# Fitting a minibinder to the helical face of a TetR-type protein

The surface covered by this binder is mostly helical, with aromatic and aliphatic side chains set among charged ones. It belongs to an HTH tetR-type domain-containing protein from *Paucilactobacillus nenjiangensis*, and the 64-residue minibinder lays two helices across it.

Target sequence: MAESTKQHIIKTFLNLSQKKSPEKISVSAIMTASNMQRENFYYYFTDRECLIKDTLTYLLFDSFSHLLKNESLSKVNKRVLEMIKENRNFYTDLLSPRNEFSFKMTYCHTSVEVMHAYLLENFGAEISKEDLFAIKLYAYGQNSIMYEWLDAGAREPVDELVNLLDASLPARLQQYFKTNTRSITY

Starting binder sequence: MKYTKNEKKVIKLLLKNLREAEDEFKEAVEDDSVSAKELAFYEELFTFRASTLESQLEYYKEKH

Modelled complex:
Amino acid sequence: MAESTKQHIIKTFLNLSQKKSPEKISVSAIMTASNMQRENFYYYFTDRECLIKDTLTYLLFDSFSHLLKNESLSKVNKRVLEMIKENRNFYTDLLSPRNEFSFKMTYCHTSVEVMHAYLLENFGAEISKEDLFAIKLYAYGQNSIMYEWLDAGAREPVDELVNLLDASLPARLQQYFKTNTRSITY
Amino acid sequence: MKYTKNEKKVIKLLLKNLREAEDEFKEAVEDDSVSAKELAFYEELFTFRASTLESQLEYYKEKH
Repeated sequence: MAESTKQHIIKTFLNLSQKKSPEKISVSAIMTASNMQRENFYYYFTDRECLIKDTLTYLLFDSFSHLLKNESLSKVNKRVLEMIKENRNFYTDLLSPRNEFSFKMTYCHTSVEVMHAYLLENFGAEISKEDLFAIKLYAYGQNSIMYEWLDAGAREPVDELVNLLDASLPARLQQYFKTNTRSITY
Repeated sequence: MKYTKNEKKVIKLLLKNLREAEDEFKEAVEDDSVSAKELAFYEELFTFRASTLESQLEYYKEKH
């Protein structure tokens, strides 16, 4: 997929955030680093708050888009965790006391929506109440563990967390989602 | 552009979710008992539902 101008500005912003708080990065600095004139920012984003919200949306869907391209759940979970670890400064800013609750709940609900959409697209059947509940249980648990991991400094290796998440996938969902442990044959 | 049967089901799901989030946000705006944190959640969820639909439609355009 070709990179849009919005995506280019977002990626530039994330790169700058590697070294300083996102709140301290000016529109001018972002646009200079993007090789664009400052006024072009307002063509794509109403203000900095819109950039921050669109950056979060991009990070969430960049991570989950691979599930909808039929990559394994293990690979998708690995991408999610690596992306969060790589962009810790951005996520730490979002987890400030003012925004922490809304971000966590929004992430959970979006995770459920994407997993639900994956099942509809690839299996076509009406999702049972039991399937949807299992998706919610897994997604909420995964997201809570992710936040604990991030708060602790993201010290556990990503592959270790992925293995634990694979082992925790509810039995009824195993027919739908490919994981590393179920792909192994002897 | 033609959507497959399953893609149509996904679009219907995302549209339903977006309408529900919009309605919840509108109700929260008018409800004096809703805290600032709760209002921020409803707004963010509505924004994310809209972005999910937009991103998925763009993906289908590229896929086809």

The binder's first helix follows the target from Glu113 to Gly124. Its second crosses a broader area that includes target Lys53, Phe61, Ser102 and His109. Each trial edits the best design so far and is compared with it. All structures and outcomes here are computational predictions, not measurements.

## The edge beside target Lys53

Would Glu43Tyr make the binder better? Probably not; it looks worse. Binder Glu43 forms a salt bridge with target Lys53, whereas the uncharged tyrosine finds no stable partner. The neighbouring binder Glu44 also loses its hydrogen bond to target Ser102. A ring seems a poor exchange for a charge pair here.

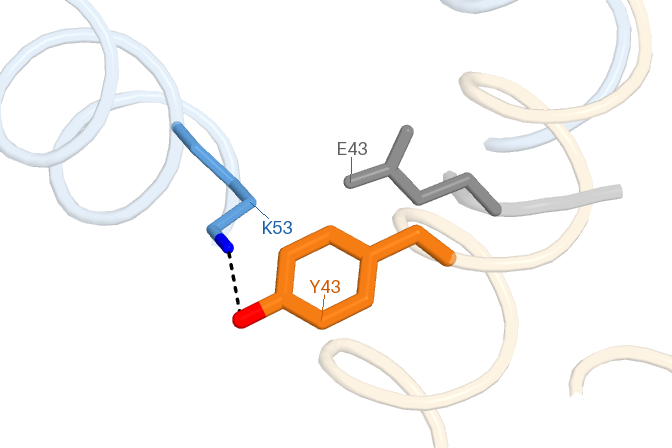
Glu43Tyr beside target Lys53, with the old side chain in gray, the new one in orange and the target in blue. Dashes in these pictures mark polar contacts in a single prediction; the discussion ignores those that don't recur across predictions.

## The first helix, along target Glu113 to Gly124

What is the verdict on Lys9Gly/Leu13Ile? Strongly detrimental, in the prediction. Binder Lys9 normally hydrogen-bonds to the backbone of target Gly124, while Leu13 rests against target His116, Ala117 and Leu120. The variant cannot be placed reliably, so its contacts are unknown. Both replacements are less favourable in a helix, and either could be responsible.

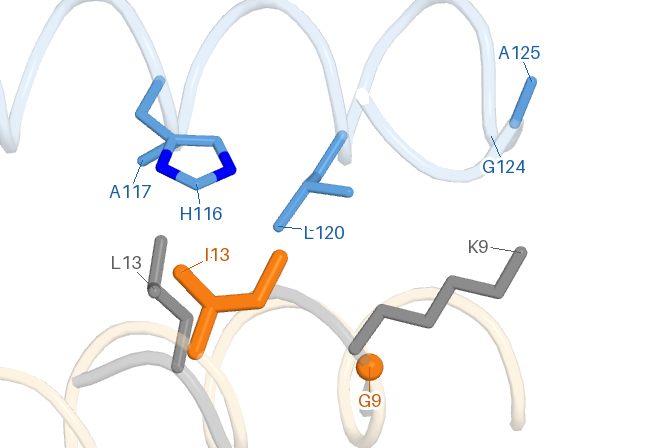
Lys9Gly/Leu13Ile laid onto the earlier design's pose, near target His116, Ala117, Leu120 and Gly124.

Does the Leu14Ile variant still hold onto the target as well as before? No, it is predicted to hold on far less well. Binder Leu14 lies against target Glu113, and with isoleucine no trustworthy arrangement of the complex emerges. Moving the side chain's branch closer to the backbone may disturb local packing, but there are no new contacts to confirm this.

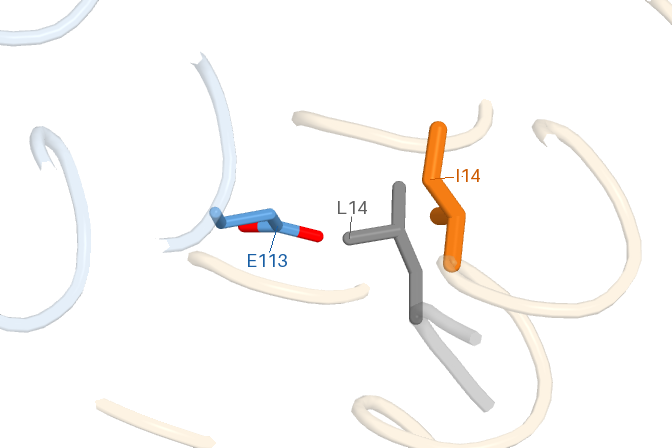
Leu14Ile next to target Glu113.

In the computational model, does Leu13Tyr/Glu44Asp tighten or loosen the complex? It tightens the modelled complex greatly, and both edits are carried forward. Binder Tyr13 keeps leucine's contacts with target His116, Ala117 and Leu120, reaches Glu113 as well, and hydrogen-bonds to His116. A broad ring with a polar tip plausibly suits this partly greasy, partly polar patch.

On the second helix, Asp44 preserves the hydrogen bond to target Ser102 and takes over the salt bridge to target Lys53 from binder Glu43, although it sits near the negative charge of target Asp54. The edits arrive together, so neither can claim the gain alone.

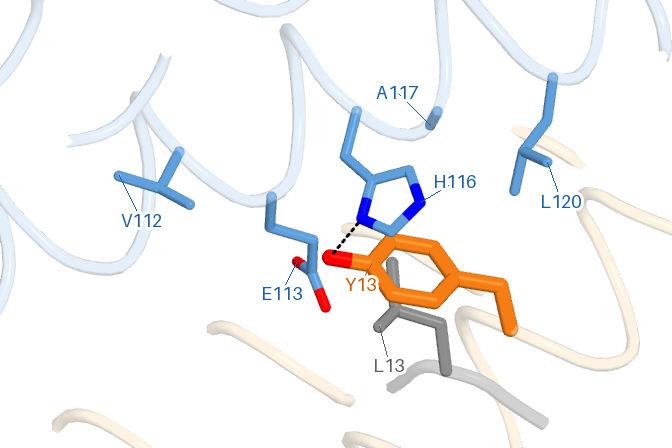
Leu13Tyr among target Glu113, His116, Ala117 and Leu120.

Which word fits the predicted binding of Tyr13Lys/Glu54Thr, stronger or weaker? Weaker, by a wide margin. Binder Lys13 still touches target His116 and Leu120 but gives up Glu113, Ala117 and the hydrogen bond. Binder Glu54 only grazes target Met1, and threonine makes no lasting contact. Losing the ring is a plausible cause, though the second edit may contribute.

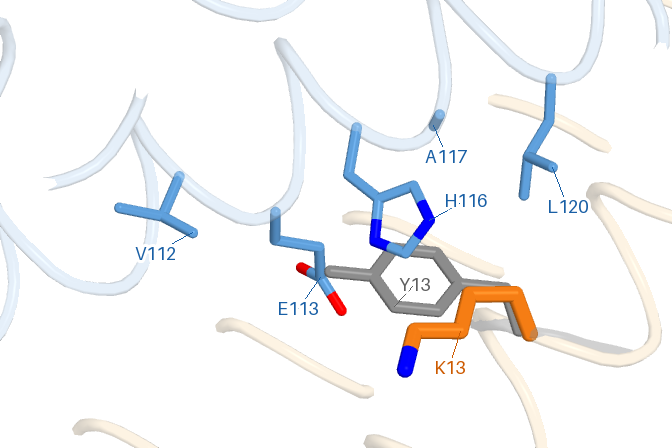
Tyr13Lys facing target Glu113, His116, Ala117 and Leu120.

## The second helix near target Arg98

If Ala40Asp were the only difference from the best design so far, would binding remain the same? No, it is predicted to increase, and this edit is kept. Binder Ala40 already touches target Arg98 and hydrogen-bonds through its backbone to target Ser102. Aspartate retains both contacts and adds a salt bridge to Arg98, the likely source of the gain.

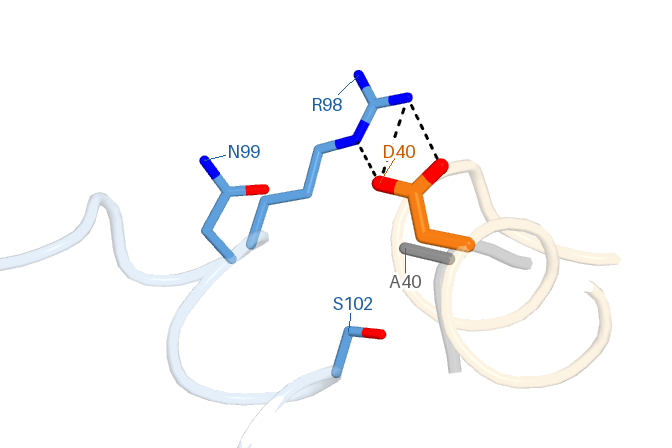
Ala40Asp with target Arg98, Asn99 and Ser102.

## Target Glu113 and the margins of the interface

Would Tyr13Ile/Asn17His improve the binder? Probably not; it looks far worse. The pair removes the tyrosine that bonds to target His116 and the asparagine that bonds to target Glu113. The variant's position on the target is too uncertain to read, and the cost cannot be divided between the edits.

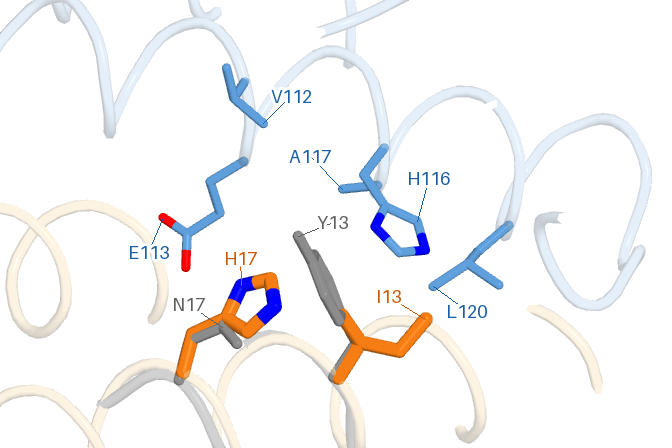
Tyr13Ile/Asn17His laid onto the earlier design's pose, beside target Glu113, His116, Ala117 and Leu120.

What is the verdict on Glu54Gly? It is predicted to be very detrimental. Binder Glu54 merely brushes target Gln7, and glycine has no consistent partner, so direct contacts hardly explain the drop. Backbone hydrogen bonds from binder Asp40 and Phe41 to target Ser102 also disappear. Flexible glycine may unsettle the second helix, with effects well beyond its own position.

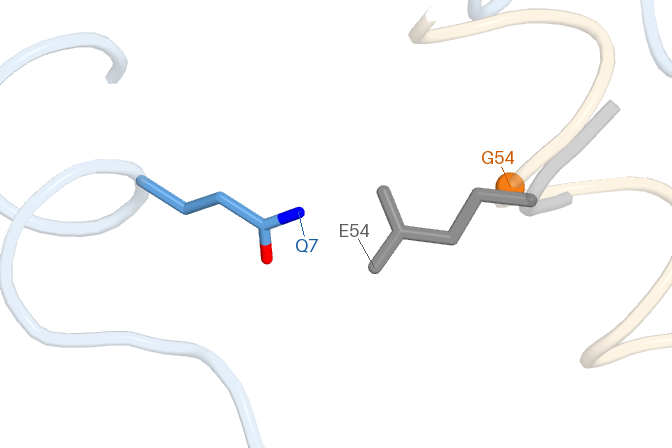
Glu54Gly near target Gln7.

Does the Glu7Leu variant hold onto the target as well as before? No, its predicted hold is weaker. Binder Glu7 lies close to target Glu121, so removing its charge might seem helpful. Yet leucine gains no steady contact, and binder Lys63 loses its salt bridge to Glu121. Relieving an apparent repulsion does not guarantee a better interface.

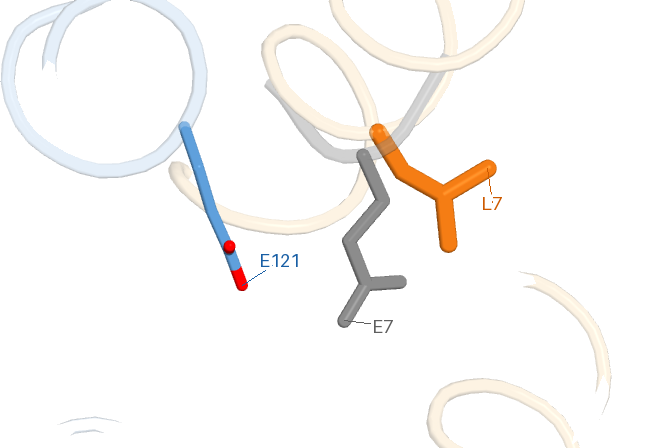
Glu7Leu near target Glu121.

## Packing along the second helix

In the model, does Lys37Leu tighten or loosen the complex? It loosens the modelled complex. Binder Lys37 lies against both Arg98 and Phe101 of the target, while leucine reaches only Arg98. Lysine has a long hydrocarbon stem, and its reach may matter more here than leucine's greater hydrophobicity.

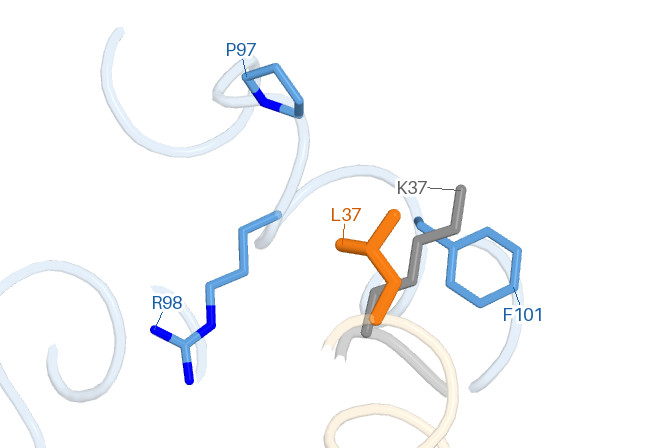
Lys37Leu beside target Pro97, Arg98 and Phe101.

Is the predicted binding of Phe48Ile stronger or weaker? Neither; it is about equal, and phenylalanine stays. Binder Phe48 meets target Thr57, Tyr58 and Thr106, whereas isoleucine keeps only Thr57. The contacts do not explain why this costs so little, but a smaller hydrophobic side chain may be enough.

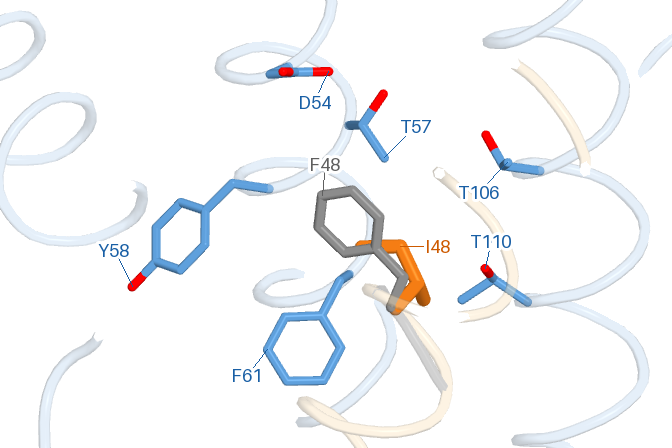
Phe48Ile among target Thr57, Tyr58, Phe61 and Thr106.

If Glu7Arg/Leu45Met were the only change to the best design so far, would binding remain the same? No, it is predicted to fall sharply. Locally, both edits look attractive: Arg7 forms a salt bridge with target Glu121, and Met45 settles against target Thr106 and His109, which Leu45 only skims. Elsewhere, however, binder Asp40 loses its salt bridge to target Arg98, and binder Lys37 leaves target Phe101. Those losses may outweigh the gains.

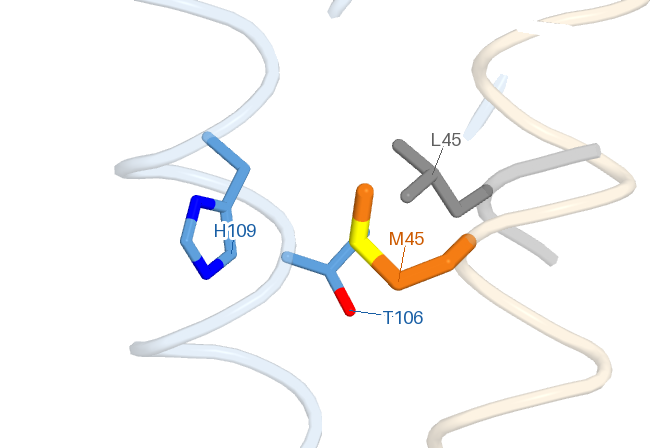
Leu45Met with target Thr106 and His109.

## The patch around target Glu113 and His116

Would Asn17Lys make the binder better? Probably not; it looks much worse. Binder Asn17 touches target Glu113 and hydrogen-bonds to it. Lysine could in principle pair with that glutamate, but the prediction gives no dependable placement for the variant. The site may need a compact polar group more than an opposite charge.

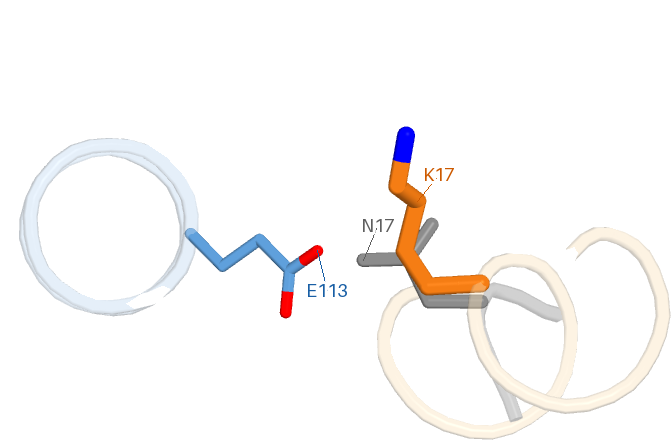
Asn17Lys next to target Glu113.

And the verdict on Tyr13Arg? Detrimental, according to the model. Like lysine at this binder position, arginine keeps target His116 and Leu120 but loses Glu113, Ala117 and the hydrogen bond to His116. A long, flexible, positive side chain apparently cannot cover the patch as the tyrosine ring does.

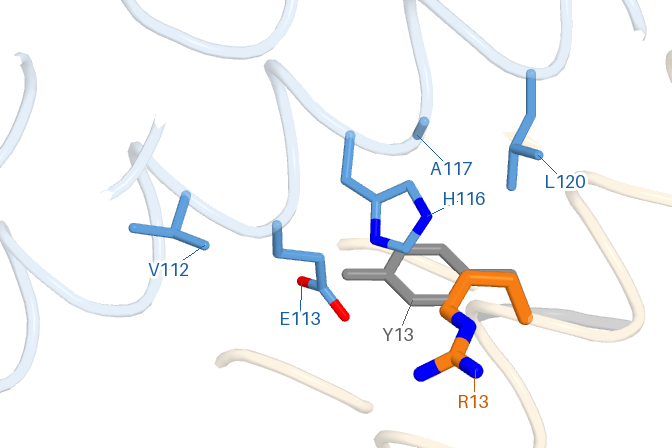
Tyr13Arg facing target Glu113, His116, Ala117 and Leu120.

## Between target Phe61 and Arg98

Does the Phe48Lys/Ser55Gly variant hold on as well as the best design so far? No, it is expected to hold on less well. Binder Lys48 keeps target Thr106 but trades Thr57 and Tyr58 for Phe61 and Thr110, while Gly55 loses serine's contact with target Phe61. A charge in a largely uncharged site could be costly, as could a glycine within the helix; this trial does not separate them.

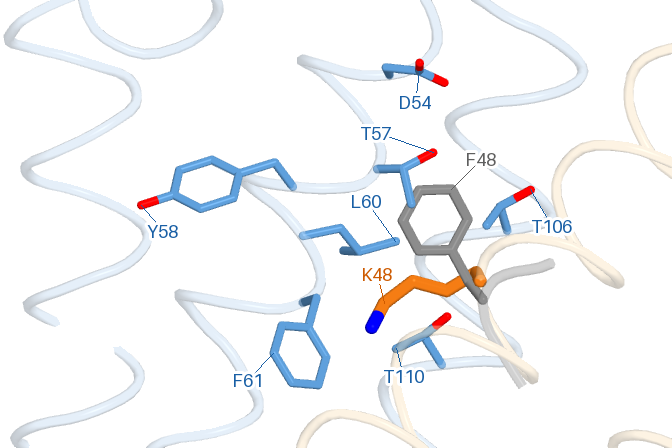
Phe48Lys among target Thr57, Tyr58, Phe61, Thr106 and Thr110.

Does Asp40Glu tighten or loosen the computed complex? It loosens it. Glutamate carries the same charge on a chain one carbon longer, yet it loses the salt bridge to target Arg98 and the backbone hydrogen bond to target Ser102, against which it now simply rests. Binder Glu43 regains its bridge to target Lys53, evidently without making up the difference. Length seems to matter alongside charge.

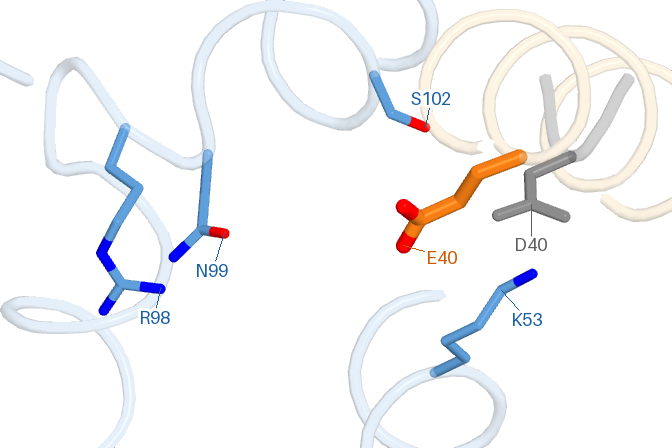
Asp40Glu with target Lys53, Arg98, Asn99 and Ser102.

Stronger or weaker: which describes the predicted binding with Leu45Met alone? Weaker. Methionine again makes fuller contact than leucine with target Thr106 and His109. Meanwhile, binder Asp40 no longer nestles against target Arg98, and the backbones of binder Asp40 and Phe41 lose their bonds to target Ser102. Both trials with Met45 disturb Asp40, suggesting that the longer side chain shifts this end of the helix.

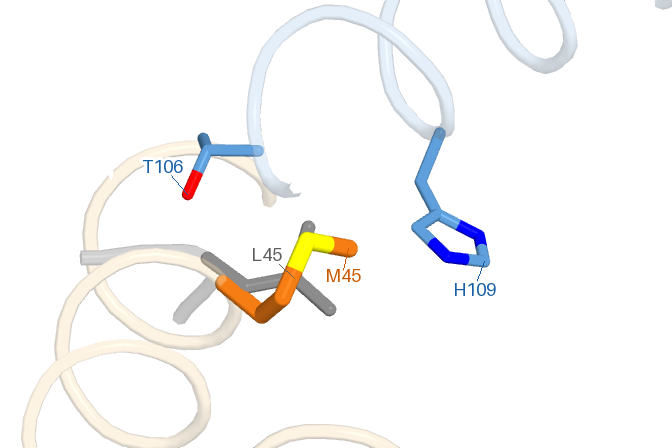
Leu45Met beside target Thr106 and His109.

If Ser51Glu/Thr52Ile were the only difference, would binding remain the same? Yes, it is predicted to stay about the same, and the edits are not kept. Binder Ser51 grazes target Phe61, and glutamate adds only glancing contacts with target Ser4, Gln7 and Tyr58. Binder Ile52 stays against Phe61 and exchanges threonine's hydrogen bond to target Glu113 for contact with target Thr110. The gains and losses may cancel.

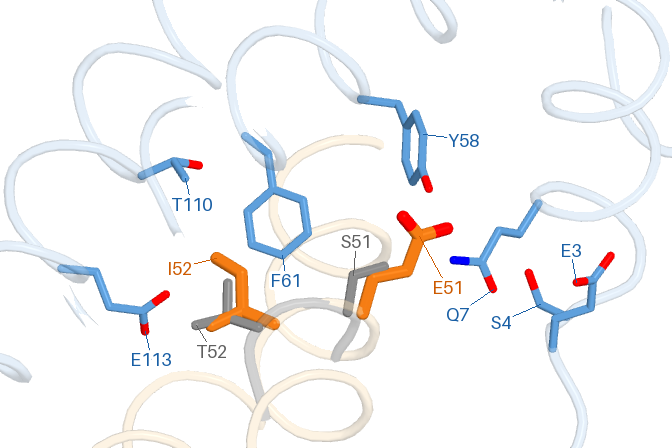
Ser51Glu/Thr52Ile near target Gln7, Tyr58, Phe61, Thr110 and Glu113.

## The interface as a whole

The best design overall carries Leu13Tyr/Ala40Asp/Glu44Asp. It is predicted to be far better than the start, and its interface is modelled with confidence.

Final binder sequence: MKYTKNEKKVIKYLLKNLREAEDEFKEAVEDDSVSAKELDFYEDLFTFRASTLESQLEYYKEKH

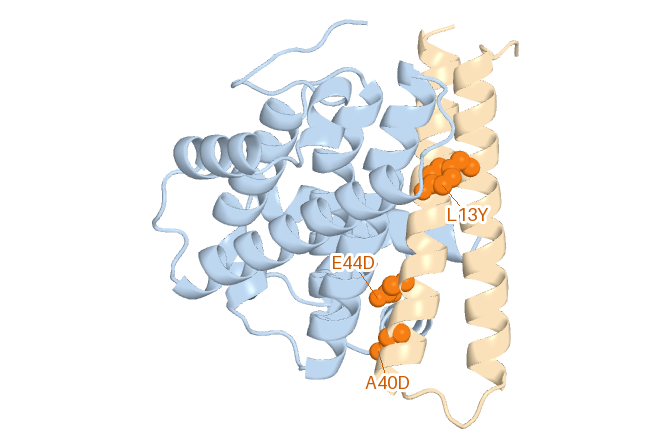
The final complex, with the target in pale blue, the binder in pale orange and the Leu13Tyr/Ala40Asp/Glu44Asp side chains as orange spheres.

On the binder's first helix, the predictions favor a hydrogen-bonding aromatic ring at position 13, where tyrosine covers target Glu113, His116, Ala117 and Leu120. Beside it, they favor leucine at 14 and a compact, neutral asparagine at 17, both against target Glu113.

On the second helix, they favor short acidic side chains facing the target's positive charges: Asp40 for Arg98, and Asp44 for Lys53, although Asp44 is never tested alone. Binder position 37 does better with lysine's reach, and 45 with leucine than with methionine. Position 48 accepts either of the hydrophobic residues tried, and 51 and 52 tolerate a joint change.

The predictions argue against positive side chains at binder positions 13 and 17, isoleucine at 14, extra length at 40 or 45, and glycine within the helices, even where the original residue scarcely meets the target. They also give no support for replacing binder Glu7, despite its like-charged neighbour. Above all, they favor judging a new contact by what happens to the rest of the interface, especially around target Arg98 and Ser102.